Minibinder design against a Terrabacteria transferase

The binder covered a surface of a Terrabacteria group transferase formed by the N-terminal strand, the short helix after it, a glutamate-rich helix and the edge of a nearby strand. All structures and effects on binding were estimated by computation, and none was tested in an experiment.

Target sequence: MIYRFPLRDVKDMLLNQIGNNFFKSIDDERLITKHMERTLERLERNISANENKYYWRLNAAGEREAYFDPLHTCHWMLFLYLTANTIFREEKDNPTAARIVCDKIYGQMKTVSGCDLYYEVELPETFTFDHPTGSFMGRATYGEGFSFTQGCTVGNINEVYPVIGRDVQMCTGSKVLGNSHIGDGCLIGEGAVVRDDDVPAGSVVYGKTPNLKIMPRN

Starting binder, 69 residues: SEEKRRELLRLLLSDEADDAIRRAAAENGIDQYEFFYAFQHFLAANPDAPITLAGLNSFLDDFVAERRQ

Folding the sequences together gives this model.
């Protein structure tokens, strides 16, 4: 992966953000440093799956290579989520200091992006988003290649969580709620609300439950 | 390769590599971000180049010499 800035500057940017907006803790630098290699490996895999022009550069061989720019807010949101999720996964047996750092990183991620993606929520290895402002990605099953935009909501109803298949796209302002099963390759149309309802694989959906308009994708 | 990606990542995460880039930039009045970007392009163009602090320092010396011409 091509890095726009030295990785020490990336680490210092994270530490300064959480220290300035919340408070400095003795374990912050240690935990972030300990897990930064794994976080950047996960980040490279995710960025490599994004074909958007801001996510790649041509290398000296003329080949597309993943490009990480911490000044691009979507890249930074992704780095913050993956940092907190990686620490959460790897420090699960010793949670106290890890949760303090993860809570601060999560708070910072919400502040910079306007997106609510809690670090315990397990998104797939590859997922994409654009303009994530006003989106809430709650606990659910997320298939590989999941994508979302602004104003989207994935949420439970009465502790029942959605099941979202592979390569599902959530368009602007769309919602998937409760006991909903979204088949592979679905497009959840602008402003659509799927609530305790199922969408067959390979569909495009508009409208709101119980008045969904479900059509095959051509 | 995954091994080369890991070697590069460990080099770029090291304080010694960052200090070398910053010192060379300050001593020569050159943009550290330009060095950092150029080094990554050099490694992509030269797959047999060593991914080490010694290799970085050799690249920095050559880069400084070229820009003074």
């Amino acid at each position: 992966m091509i890095y726009r800035f030295p990785l020490r500057d990336v680490k210092d940017m994270l530490l300064n953000q959480i220290g300035n907006n919340f408070f400095k803790s003795i374990d912050d630098e240690r935990l972030i440093t300990k897990h930064m290699e794994r976080t950047l490996e996960r980040l490279e895999r995710n960025i490599s799956a994004n074909e958007n022009k801001y996510y790649w550069r041509l290398n000296a061989a003329g080949e597309r290579e993943a490009y990480f720019d911490p000044l691009h807010t979507c890249h930074w949101m992704l780095f913050l989520y993956l940092t907190a999720n990686t620490i959460f996964r790897e420090e699960k047996d010793n949670p106290t200091a890890a949760r303090i750092v993860c809570d601060k990183i999560y708070g910072q991620m919400k502040t910079v992006s306007g997106c609510d993606l809690y670090y315990e929520v397990e998104l797939p290895e590859t997922f994409t988003f654009d303009h994530p402002t006003g989106s809430f990605m709650g606990r659910a099953t997320y298939g590989e290649g999941f994508s979302f935009t602004q104003g989207c909501t994935v949420g439970n109803i009465n502790e029942v969580y959605p099941v979202i298949g592979r390569d599902v796209q959530m368009c602007t302002g769309s919602k998937v709620l409760g006991n909903s099963h979204i088949g592979d390759g679905c497009l959840i149309g602008e402003g659509a609300v799927v609530r305790d309802d199922d969408v067959p694989a390979g569909s495009v959906v508009y409208g709101k439950t119980p008045n969904l308009k479900i059509m095959p994708r051509n | 390769s995954e091994e080369k990606r890991r070697e590069l990542l460990r080099l770029l995460l090291s304080d010694e590599a960052d200090d070398a880039i910053r010192r060379a930039a300050a001593e020569n009045g050159i943009d550290q971000y330009e060095f950092f970007y150029a080094f990554q392009h050099f490694l992509a163009a030269n797959p047999d180049a060593p991914i080490t602090l010694a290799g970085l320092n050799s690249f920095l010396d050559d880069f400084v010499a070229e820009r003074r011409q």

Each round changed binder residues in the current lead, which at first was the starting design.

Round 1. Gln40→Asp changed a helix 3 residue that lay against target Tyr3 and hydrogen-bonded to its backbone. Predicted affinity was much lower, and the variant could not be placed reliably. Aspartate is shorter and has no side-chain hydrogen-bond donor, so it probably could not keep that bond.

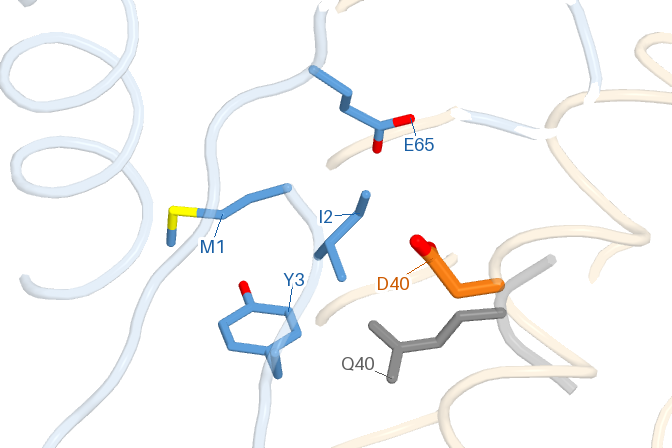
Gln40→Asp near target Ile2 and Tyr3, with the old side chain gray, the new one orange and target residues blue. Here and below, any dashes link polar atoms that lie close in one sampled model; the discussion ignores those that don't recur across predictions.

Round 2. Phe36→Lys replaced a helix 3 ring nestled against target Tyr3, Phe5 and Pro6. The modelled interaction got far weaker, with no dependable binding position. This largely nonpolar patch was probably a poor place for a charge.

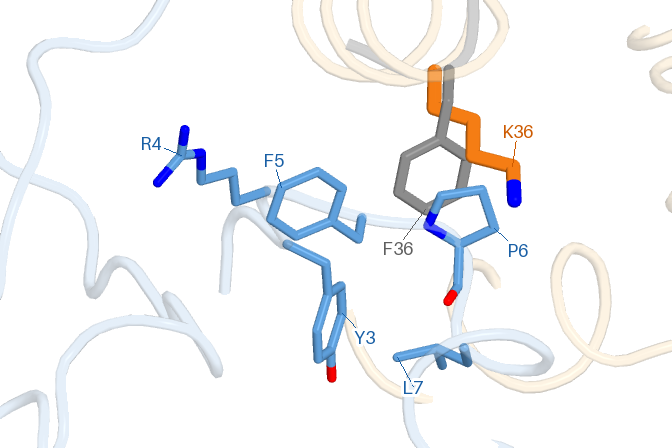
Phe36→Lys beside target residues Tyr3 to Leu7.

Round 3. Leu9→Phe enlarged a helix 1 side chain that touched target Glu37 and Leu40. Predicted affinity fell sharply. The binder's placement became uncertain, possibly because the rigid ring did not fit the space that leucine had filled.

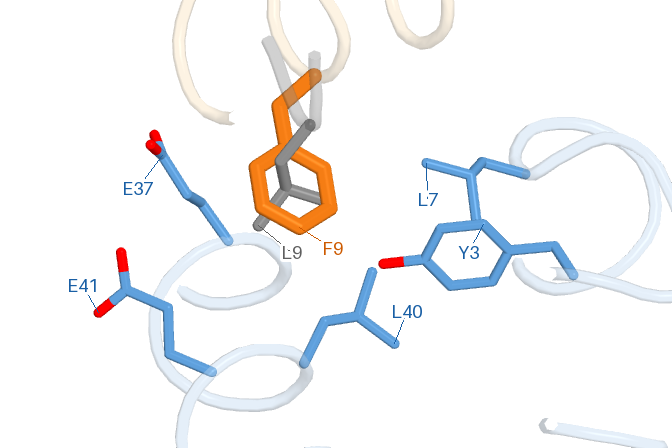
Leu9→Phe with target Tyr3, Glu37 and Leu40.

Round 4. Leu12→Met altered the helix 1 contact with target Tyr3 and Leu7. The modelled interaction got weaker. Methionine kept only Leu7, while binder Leu9 picked up Tyr3, suggesting that leucine's shape suited position 12 better.

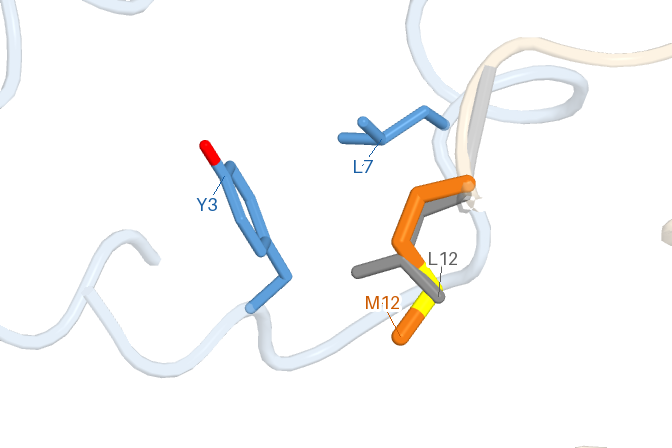
Leu12→Met next to target Tyr3 and Leu7.

Round 5. Arg67→Leu changed a helix 4 residue with no lasting target contact. Predicted affinity was higher, and the variant became the current lead. Leucine made no lasting contact either, so the interface did not explain the gain.

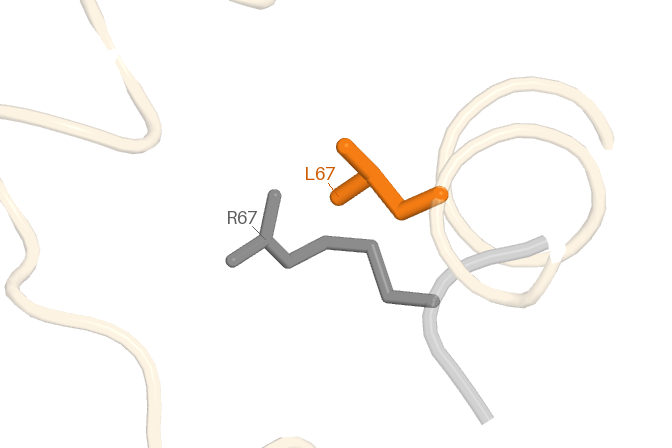
Arg67→Leu, with no target residue close enough to draw.

Round 6. His41→Leu replaced a helix 3 residue resting on target Asn59. Predicted affinity was essentially unchanged, and the change was not kept. Leu41 and binder Gln40 now touched target Ile2, and binder Tyr37 reached target Arg57, perhaps offsetting the lost Asn59 contact.

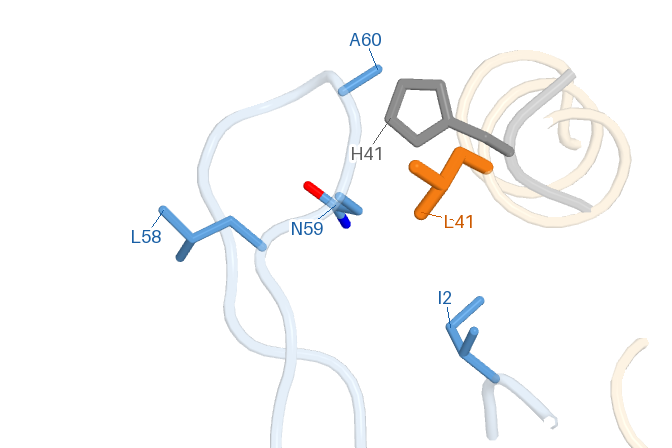
His41→Leu among target Ile2, Asn59 and Ala60.

Round 7. Arg6→Ser shortened a helix 1 residue that formed a salt bridge with target Glu41. The result was a much weaker modelled interaction. Serine only grazed target Glu37 and Glu41, binder His41 left target Asn59, and binder Arg5 sat near the like charge of target Arg45. The missing bridge was the likeliest cause.

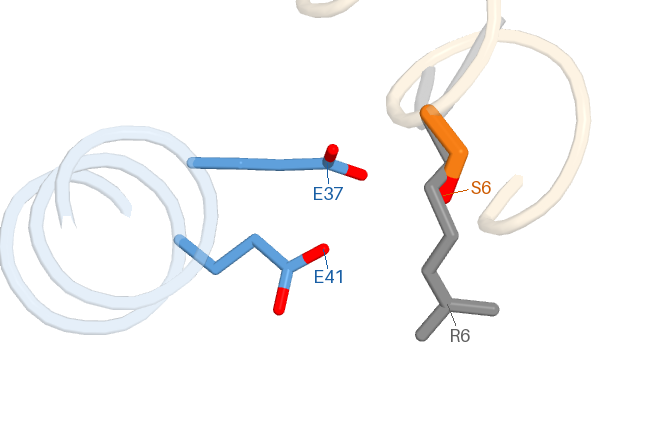
Arg6→Ser facing target Glu37 and Glu41.

Round 8. Glu3→Ala + His41→Met changed a helix 1 residue without a steady partner and the histidine touching target Asn59. The modelled interaction got stronger, and both changes entered the current lead. Ala3 had no partner either, but Met41 spanned target Ile2, Asn59 and Ala60. Binder Glu2 also paired with target Arg45, and binder Ala44 met target Asn59. Methionine's flexible reach may have helped, although neither change was tried alone.

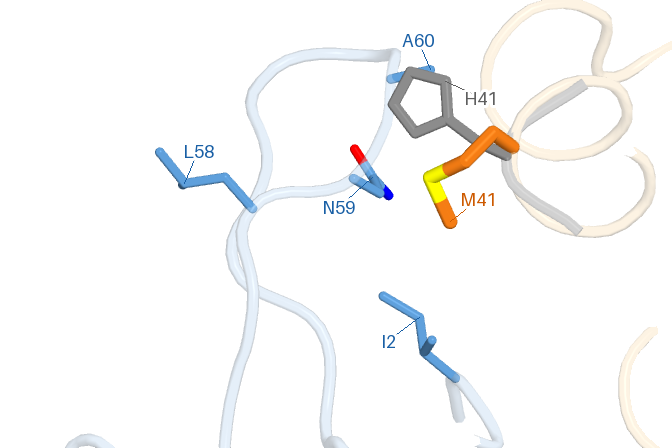
His41→Met with target Ile2, Asn59 and Ala60.

Round 9. Glu2→Arg reversed the helix 1 charge paired with target Arg45. Predicted affinity stayed about level, and the current lead kept Glu2. Arginine found no steady partner, which suggested that the bridge had contributed little.

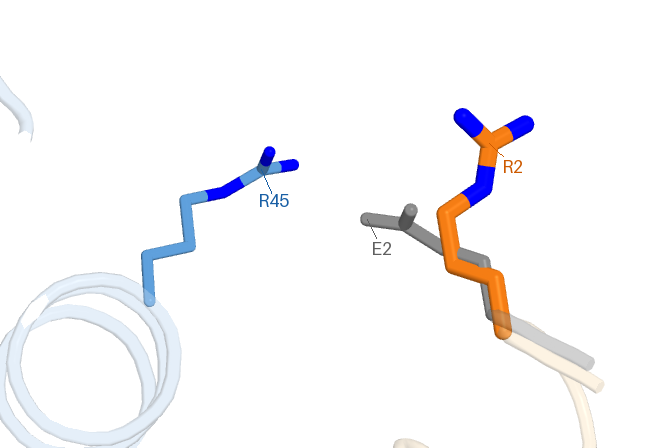
Glu2→Arg near target Arg45.

Round 10. Gly55→Asn added a side chain at a helix 4 position with no persistent target contact. Predicted affinity rose, and the change was carried forward. Asn55 stayed off the interface, while binder Arg22 gained contact with target Pro6. Binder Glu2, Met41 and Ala44 lost target Arg45, Ala60 and Asn59, respectively. These shifts gave no clear explanation, though replacing a flexible glycine may have steadied the helix.

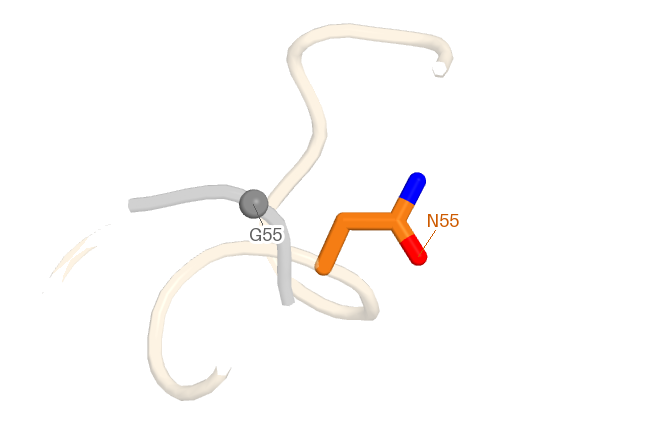
Gly55→Asn, with no target residue within drawing range.

Round 11. Arg5→Pro replaced the helix 1 residue salt-bridged to target Glu44. The modelled interaction weakened greatly. Proline scarcely reached Glu44, and besides losing the bridge it may have disturbed the helix, since it has no backbone amide hydrogen.

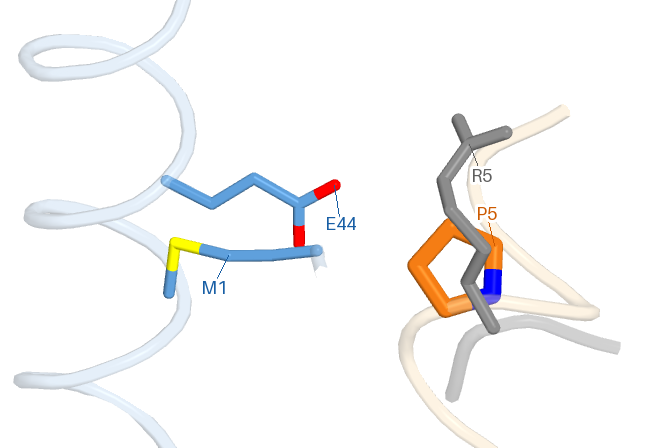
Arg5→Pro alongside target Met1 and Glu44.

Round 12. Phe36→Tyr + Tyr37→Phe altered two helix 3 rings, the first covering target Tyr3 through Pro6 and the second touching target Ile2. Predicted affinity was far lower. Tyr36 hydrogen-bonded to the backbone of target Leu7 but lost target Arg4, while Phe37 still met Ile2. Burying a hydroxyl at position 36 may have cost more than the bond returned, but removing one at 37 could also have mattered.

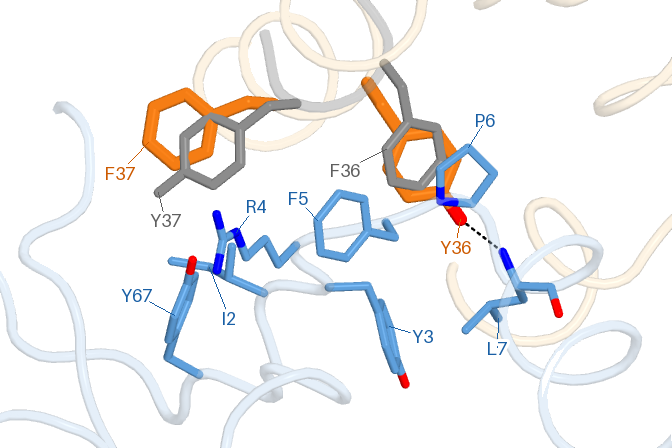
Phe36→Tyr + Tyr37→Phe along target residues Ile2 to Leu7.

Round 13. Asp18→Trp replaced a helix 2 residue that lay against target Arg8 in a salt bridge. Lower predicted affinity followed. Tryptophan touched target Pro6 and Arg8, while binder Arg22 lost both Pro6 and its bridge to target Asp9. The new packing apparently did not make up for the lost charge pairs.

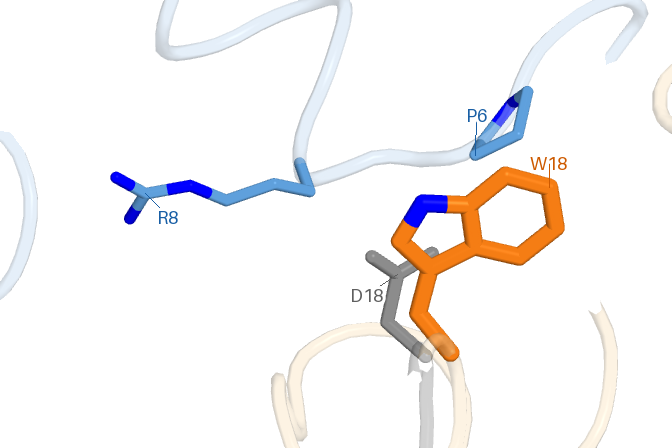
Asp18→Trp beside target Pro6 and Arg8.

Round 14. Asp18→Arg + Tyr33→Leu changed that same partner of target Arg8 and a helix 3 ring touching target Phe5 and Pro6. The modelled interaction became much weaker. Arg18 bridged to target Asp9 and Asp12 but lay close to the positive Arg8, which also lost its bridge to binder Asp19. Leu33 kept only Phe5. Repulsion, reduced packing or both could have been responsible.

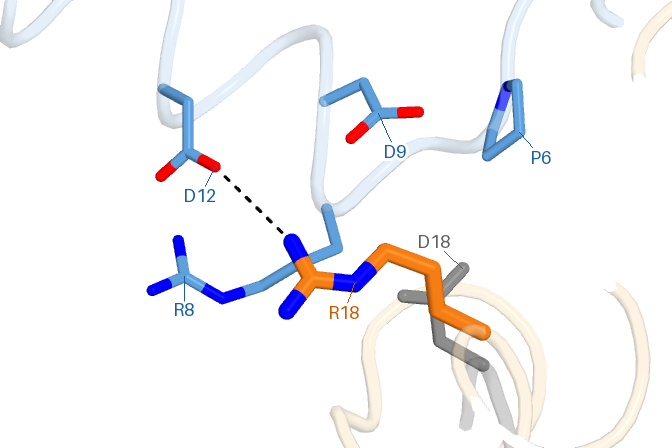
Asp18→Arg among target Arg8, Asp9 and Asp12.

Round 15. Leu9→His + Met41→Val changed the leucine against target Glu37 and Leu40 and the methionine against target Ile2 and Asn59. Predicted affinity dropped steeply. His9 hydrogen-bonded to target Tyr3 and touched target Leu40 and Glu41, while Val41 hardly reached Ile2. A polar ring at 9 or a short side chain at 41 might have done the damage, and the round could not separate them.

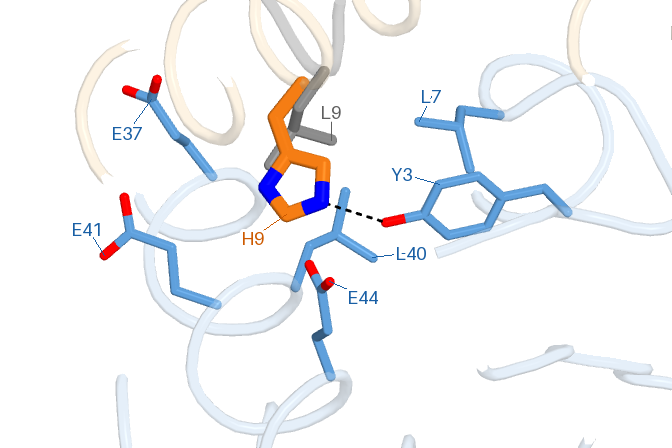
Leu9→His with target Tyr3, Glu37, Leu40 and Glu41.

Round 16. Leu12→Phe put a ring at the position touching target Tyr3 and Leu7. The modelled interaction was weaker. Phenylalanine kept both partners, but among other shifts binder Gln40 lost its packing against Tyr3. As with methionine, a nonpolar side chain of another shape seemed to fit less well.

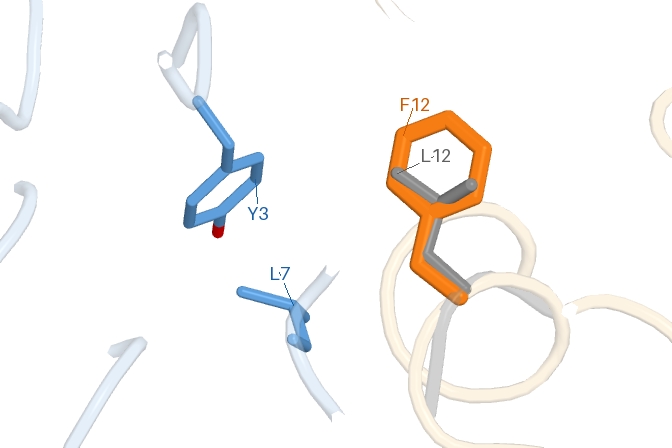
Leu12→Phe against target Tyr3 and Leu7.

Round 17. Arg5→Thr placed a small polar residue at the position bridged to target Glu44. Predicted affinity was lower. Threonine made only glancing contact with Glu44. The loss was milder than with proline, suggesting that the bridge mattered and that proline carried an added backbone cost.

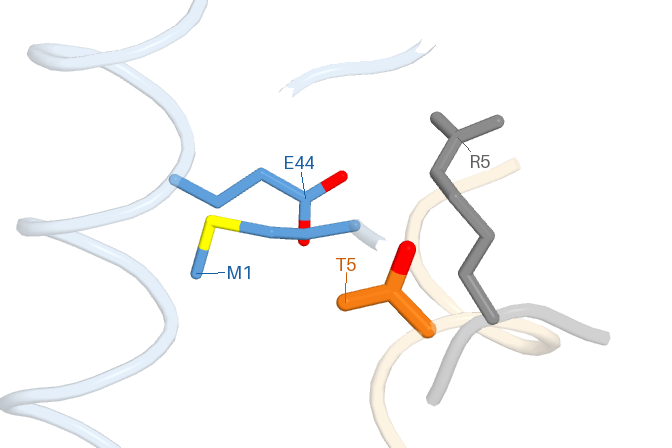
Arg5→Thr near target Met1 and Glu44.

The best design was the lead from round 10, carrying Glu3→Ala + His41→Met + Gly55→Asn + Arg67→Leu. Its predicted affinity was much higher than that of the starting design, and its interface was modelled with confidence.

Final binder: SEAKRRELLRLLLSDEADDAIRRAAAENGIDQYEFFYAFQMFLAANPDAPITLANLNSFLDDFVAELRQ

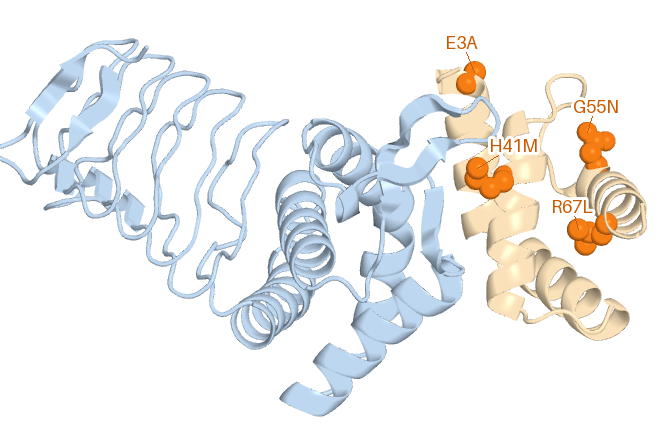
The final complex, with the target pale blue, the binder pale orange and side chains that differ from the start as orange spheres.

Along the target's N-terminal segment, the predictions favored a binder with phenylalanine at 36, a glutamine at 40 bonding to the backbone of target Tyr3, and leucine at 12, with leucine at 9 against the neighboring helix. Around this core they favored complementary charges: binder Arg5 and Arg6 opposite target Glu44 and Glu41, and binder Asp18 opposite target Arg8. Methionine at binder position 41 and tyrosines at 33 and 37 had support only from paired changes. The predictions disfavored adding charge to the core, reshaping its leucines or removing those salt bridges, and they rewarded changes at binder positions 55 and 67, outside the direct contacts.